User: How does a small helical protein grip a surface where greasy side chains lie among charged ones? The target is a Toprim domain-containing protein from Candidatus Verstraetearchaeota, and the binder is a 92-residue minibinder.

Target sequence: MKSYRYYLEMVNEIRSIIEEMNYNLSMVIVEGRNDEKVLRDFGLKIPVYRFRETGLPNFIFIEEITKKFKGKHITILLDFDEKGIEMANYLSRELESKGVKIDYHFRNTLGKLMIKEGIRHIEEISAIKRKAEI

Starting binder: NDLDSYDLDDPEDVEKLIDVLEVINKELKKMLKMGLSKKLKKIIKDMIMAVKKIIKILKKGKVKKHEQVQVKYYIEDYKLLVKRFKKEIASQ

Predicted structure:
Amino acid sequence: MKSYRYYLEMVNEIRSIIEEMNYNLSMVIVEGRNDEKVLRDFGLKIPVYRFRETGLPNFIFIEEITKKFKGKHITILLDFDEKGIEMANYLSRELESKGVKIDYHFRNTLGKLMIKEGIRHIEEISAIKRKAEI
Amino acid sequence: NDLDSYDLDDPEDVEKLIDVLEVINKELKKMLKMGLSKKLKKIIKDMIMAVKKIIKILKKGKVKKHEQVQVKYYIEDYKLLVKRFKKEIASQ
């Protein structure tokens, strides 16, 4: 059984990752509103684009992101299930081909922590914070 | 007409898919010449773009794995646009 100290340490680690994102990235793509809410609660301060909530065809979303973020560093934090991984890889390849600089470090680092806790959805990170509270 | 049924590792299926998409593209271009609303014309132009992106990939030769994923998502975009078009027609 993991202690609340373990979860407190993990919360601090996630907050540190988010703070590094604030300094190193121009924007984060997430799936939806709940994912953004969780990241904001952990201290994310940079712009967020909510991929699924736009209702846009994927290629139009890609064009809109490219127009605003060409030459800039962004990351993609979709869910870590099979479908989310495939979509993240697709968006990354398309955006990179158009001159957007995709960061993989923050996605991979956060993904490793989530897998360790047996969660695959970004919004589930909130449960770690709940477990760290007395 | 299930655009997802084609085996993109099979050159014969790729040629059949190209033929189907070229017909679709021709029909969509005819529809642009009709007296449609601005909103309907925008949806058709987006459909044409999705179809053209697929054809461009398929005509390059052997379709690589990542290109098969691109085609999959362009087909999904096309289907989304067809659904939007039908919904917009029904609302007029």

Model: It has to cover the nonpolar patches without stranding polar groups that give up water on binding. Here the target offers a loop ending at Pro57, a helix carrying Asn58, Phe59, Ile60 and Glu63, and another carrying Glu86, Met87, Tyr90 and Glu94. The binder faces them with its second and third helices. All structures and outcomes here are computed by a prediction model, not measured in an assay.

User: The starting design is the current lead. What does D77Y do?

Model: Predicted affinity is much lower. The binder's Asp77, on helix 3, lies against target Pro57, Asn58 and Phe59 and hydrogen bonds to the backbone of Asn58 and Phe59. With tyrosine, the model finds no reliable placement for the binder. A small carboxylate suits backbone NH groups at the start of a helix, and a bulky ring probably cannot take its place.

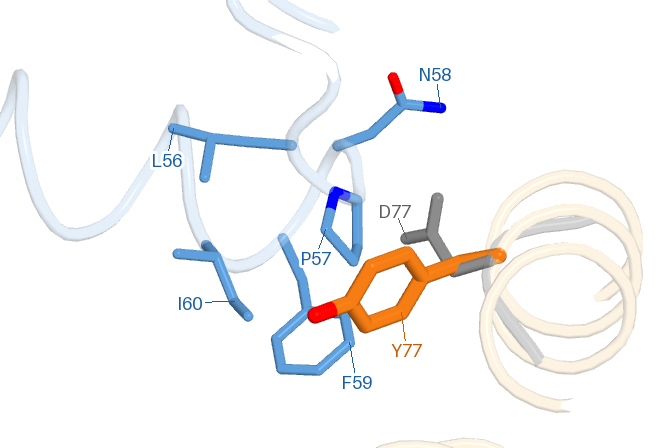
D77Y overlaid on the earlier pose near target Leu56 through Ile60, with the old side chain gray, the new one orange and target residues blue. Here and below, any dashes link polar atoms that lie close in one sampled model; the description keeps to bonds found in a majority of the models.

User: And D77E, which keeps the charge?

Model: This also gives a much lower predicted affinity, with no trustworthy bound structure. Charge alone is evidently not enough. Glutamate is one methylene longer, which may carry its carboxylate past the target backbone that aspartate reaches.

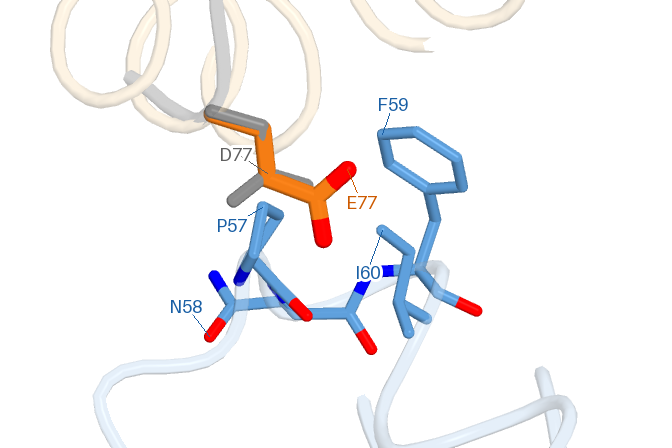
D77E overlaid on the earlier pose beside target Pro57, Asn58, Phe59 and Ile60.

User: What about K72D?

Model: The predicted affinity drops far below the current lead's. Binder Lys72, on helix 3, forms a salt bridge with target Glu86, and the variant cannot be placed with confidence. Reversing the charge likely turns that attraction into repulsion.

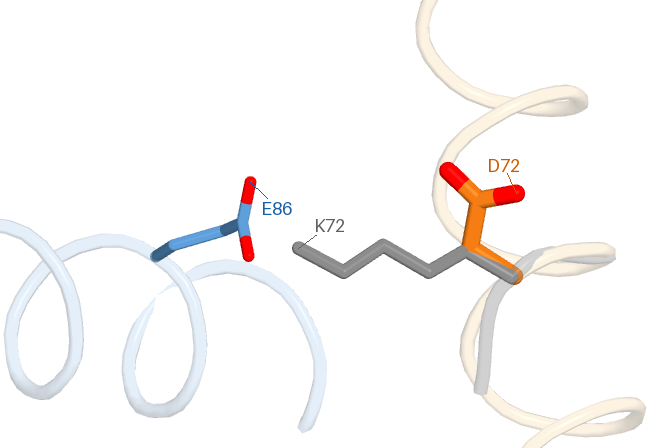
K72D overlaid on the earlier pose next to target Glu86.

User: How does Y73V fare next door?

Model: It comes out lower in predicted affinity. The binder's Tyr73 hydrogen bonds to target Glu86 and rests against Glu86, Met87 and Tyr90. The valine variant's binding geometry is uncertain, but such a short side chain presumably cannot span that surface, and it has no hydrogen bond donor.

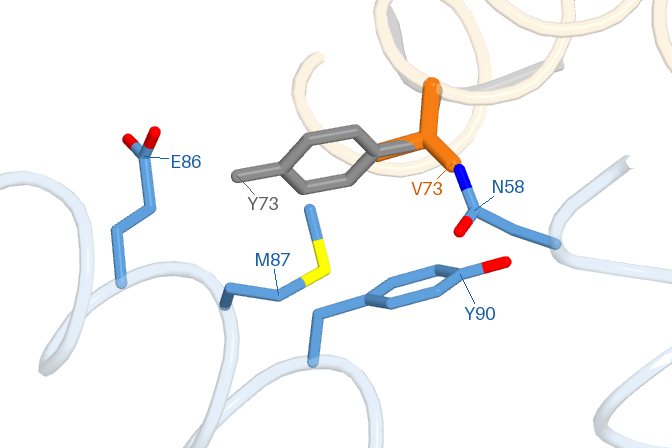
Y73V with target Asn58, Glu86, Met87 and Tyr90.

User: Y73H puts a polar ring there. What happens?

Model: Again, predicted affinity is lower. His73 keeps a hydrogen bond to target Glu86 and still touches Met87 and Tyr90, but no longer packs against Glu86. Binder Gln70 also loses its packing on target Tyr90, while binder Lys53 is no longer close to the like-charged target Lys98. The smaller ring seems to preserve the polar link while filling the space less well.

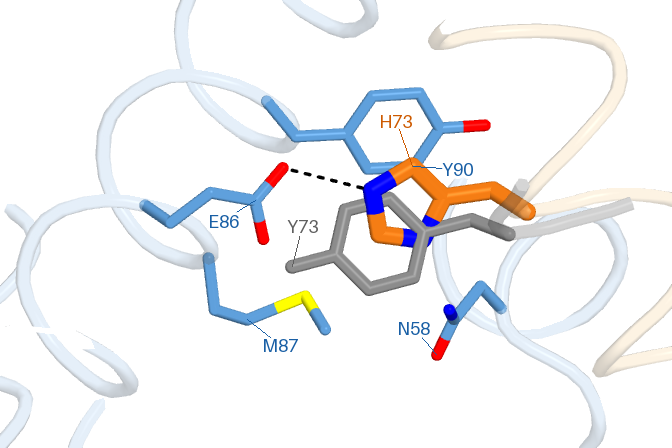
Y73H among target Asn58, Glu86, Met87 and Tyr90.

User: Over on helix 2, what is the effect of A50S?

Model: The variant has a far lower predicted affinity. Binder Ala50 sits against target Phe59, and with serine no dependable pose emerges. The swap adds only a hydroxyl, so a plausible cost is burying a polar group against the ring without a partner. Serine is also less favorable in a helix.

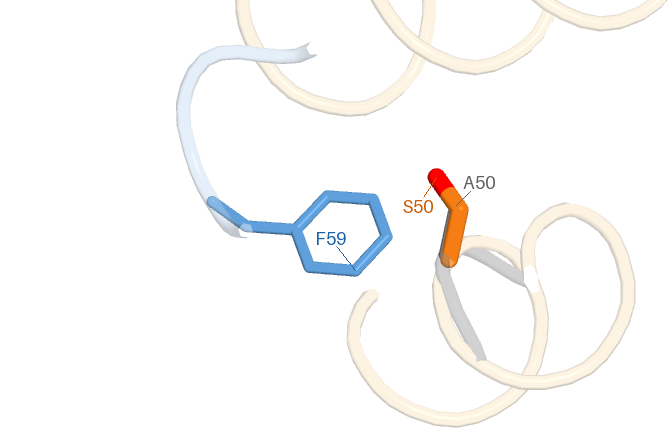
A50S overlaid on the earlier pose beside target Phe59.

User: Back on helix 3, what does Y74H give?

Model: A lower predicted affinity. Binder Tyr74 packs against target Phe59, whereas His74 loses that contact and only grazes target Tyr90. The smaller, more polar ring probably leaves Phe59 less well covered.

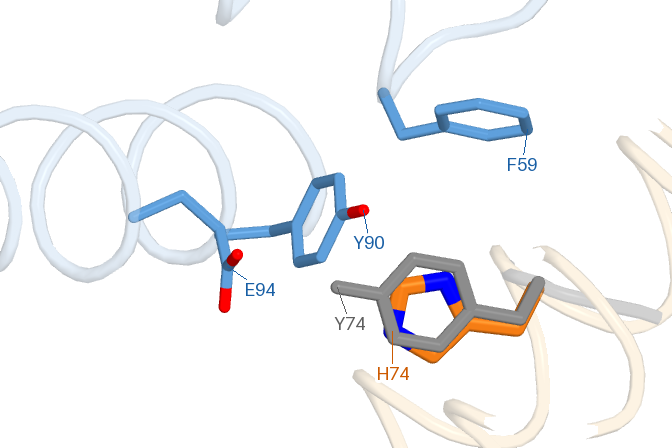
Y74H with target Phe59, Tyr90 and Glu94.

User: And Y74L?

Model: Predicted affinity is higher, and this variant becomes the current lead. Leu74 lies against target Phe59, as tyrosine did, so the contacts alone do not explain the gain. Taken with histidine, it suggests that the position wants a nonpolar surface and has no need of a ring or a polar group.

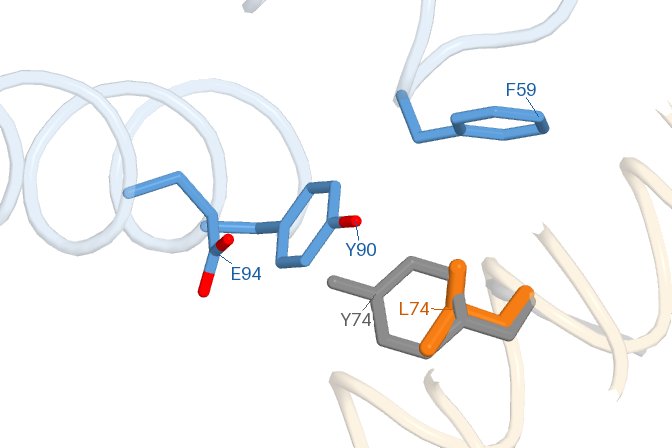
Y74L with target Phe59, Tyr90 and Glu94.

User: With Leu74 carried forward, how does V69Q compare?

Model: Its predicted affinity is lower. Binder Val69, on helix 3, rests against target Glu86. Gln69 keeps that contact and adds a hydrogen bond to it, but binder Asp77 loses a bond to target Asn58 that the current lead has alongside the backbone ones. The new bond may not repay the cost of dehydrating and ordering a flexible polar side chain.

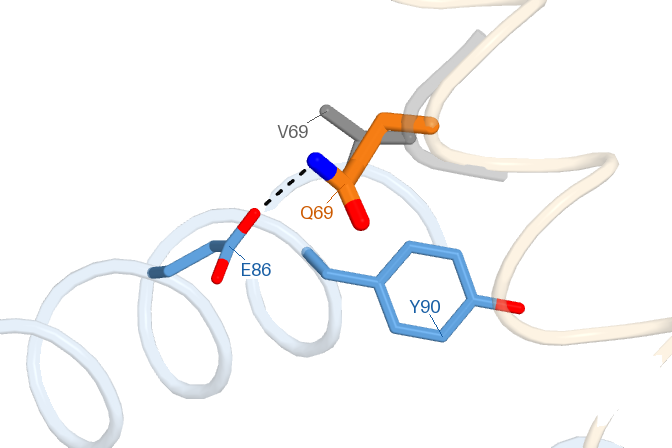
V69Q near target Glu86 and Tyr90.

User: What about L80I?

Model: Isoleucine lowers the predicted affinity. Both it and leucine contact target Pro57 from the binder's helix 3, so the contacts give no clear reason. Branching closer to the backbone might fit the proline less snugly or suit the helix less well.

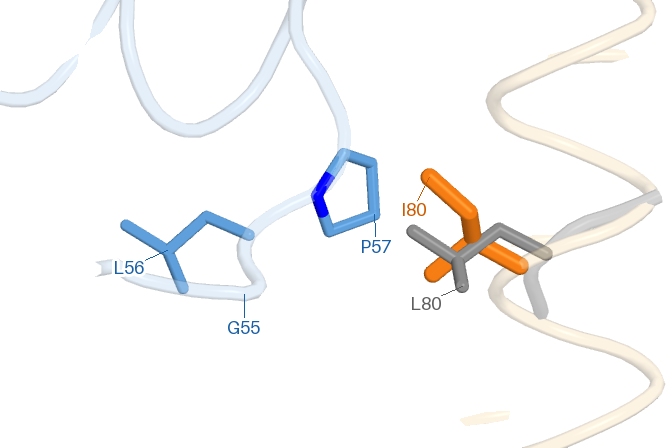
L80I beside target Gly55, Leu56 and Pro57.

User: What does M49R do?

Model: It raises the predicted affinity and joins Y74L in the current lead. Binder Met49, on helix 2, packs against target Phe59. Arg49 retains that packing and adds a salt bridge to target Glu63. Arginine likely suits this boundary because its hydrocarbon stem can cover the ring while its charged tip reaches the acid.

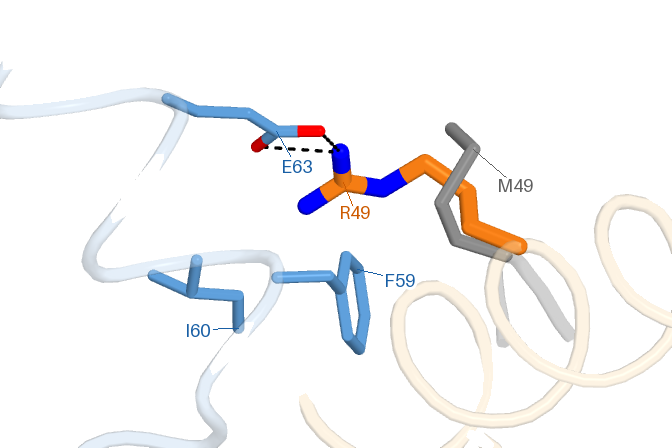
M49R with target Phe59, Ile60 and Glu63.

User: How about a larger ring, with Y73W?

Model: Predicted affinity is lower than the current lead's. Trp73 still covers target Glu86, Met87 and Tyr90, but tyrosine's hydrogen bond to Glu86 is gone. Elsewhere, binder Gln70 gains packing against target Glu94, and binder Leu81 loses a contact it had made with target Phe59. With valine and histidine, this suggests that tyrosine is favored for combining the right bulk with a well-placed donor.

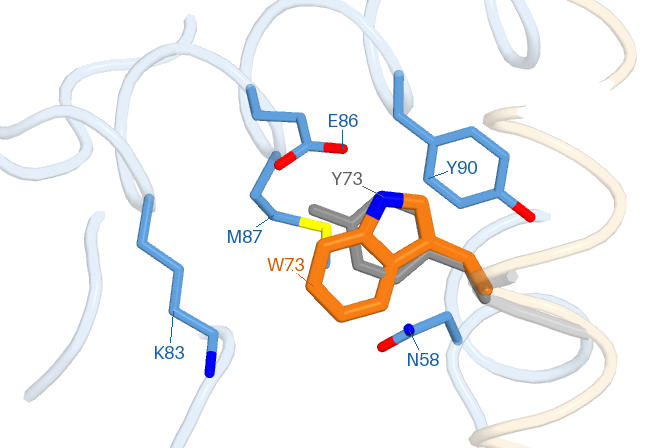
Y73W among target Asn58, Lys83, Glu86, Met87 and Tyr90.

User: What comes of D46L?

Model: The swap gives a higher predicted affinity, so the current lead now carries D46L+M49R+Y74L. Binder position 46, on helix 2, lies against target Ile60 before and after. Leucine probably makes the better neighbor because it puts hydrocarbon against hydrocarbon where there was a charge. The gain comes even though binder Leu81 loses contact with target Phe59.

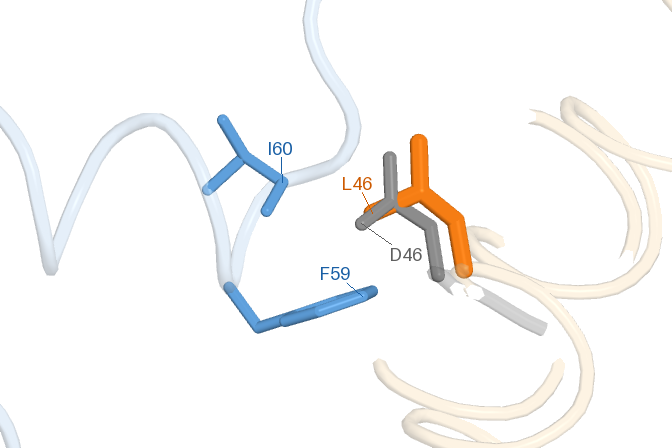
D46L beside target Phe59 and Ile60.

User: And A50L, one turn along?

Model: Here predicted affinity is lower. Leu50 still touches target Phe59, but binder Lys53 and Leu74 both lose contact with that ring, and binder Asp77 loses its additional bond to target Asn58. A new salt bridge from binder Lys53 to target Glu94 does not make up the difference. Leucine seems to crowd its neighbors away, so, given the serine result, this position appears to need something both small and nonpolar.

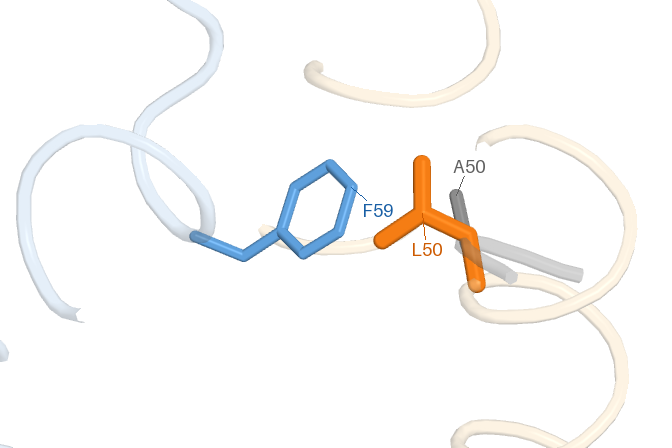
A50L next to target Phe59.

User: What does V69H do?

Model: It leaves the predicted affinity lower. Like glutamine, His69 keeps valine's packing against target Glu86 and adds a hydrogen bond, this time with no contacts lost elsewhere. The contacts do not account for the decline. Perhaps Glu86, already engaged by binder Lys72 and Tyr73, gains too little from another polar partner to justify its burial.

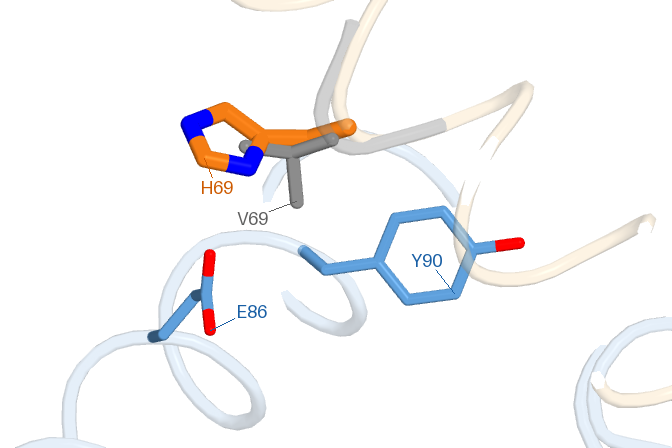
V69H near target Glu86 and Tyr90.

User: How does D77E behave in the current lead?

Model: Predicted affinity is much lower, as it was in the starting design. Binder Asp77 here packs against target Pro57, Asn58 and Phe59, with its backbone hydrogen bonds and the further bond to Asn58. Glutamate again leaves the binding mode unresolved, so the gains elsewhere do not seem to relax the need for aspartate's length.

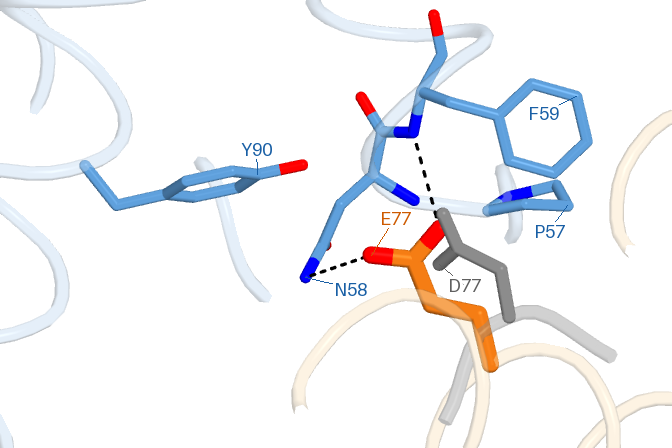
D77E with target Pro57, Asn58, Phe59 and Tyr90.

User: And D77L?

Model: Leucine brings a far lower predicted affinity and no convincing pose. It resembles aspartate in branching but cannot accept hydrogen bonds from the target backbone at Asn58 and Phe59. Together, tyrosine, glutamate and leucine suggest that this spot requires both a short reach and an acceptor.

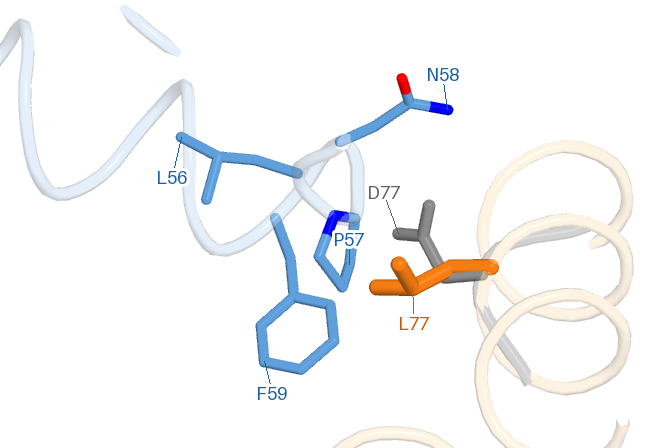
D77L overlaid on the earlier pose near target Leu56, Pro57, Asn58 and Phe59.

User: Which design comes out best overall?

Model: The one with D46L+M49R+Y74L. Its predicted affinity is much higher than the starting design's, and its interface is modelled with confidence.

Final binder: NDLDSYDLDDPEDVEKLIDVLEVINKELKKMLKMGLSKKLKKIIKLMIRAVKKIIKILKKGKVKKHEQVQVKYLIEDYKLLVKRFKKEIASQ

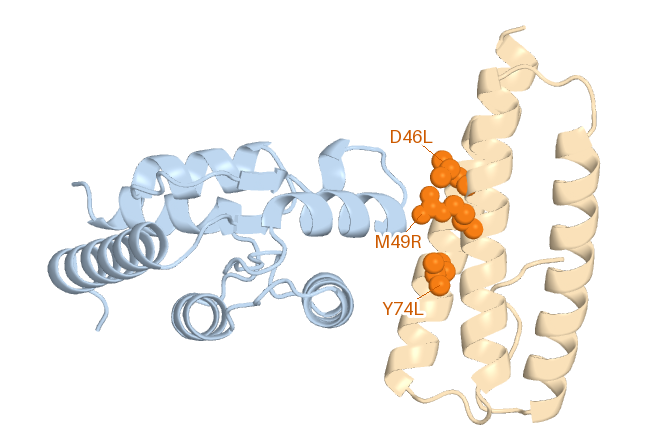
The whole final complex, with the target pale blue, the binder pale orange and the side chains that differ from the start as orange spheres.

User: So what does this target want from a binder?

Model: The predictions favor a short polar anchor beside a close-fitting nonpolar patch. Binder Asp77 supplies the anchor at the backbone of target Asn58 and Phe59. Around target Phe59, they favor a small alanine at binder position 50, leucine at 74, and arginine at 49, which also reaches target Glu63. Leucines at binder positions 46 and 80 suit target Ile60 and Pro57, respectively.

Around target Glu86, the preferred binder residues are a positive Lys72, a compact nonpolar Val69, and Tyr73, which donates a hydrogen bond while covering target Met87 and Tyr90.

The predictions argue against replacing the binder's Asp77, even with glutamate, or putting an acid at 72. They also disfavor polarity or bulk at 50, a smaller or larger side chain at 73, histidine at 74, isoleucine at 80, and trading Val69 for a polar residue just to gain a hydrogen bond.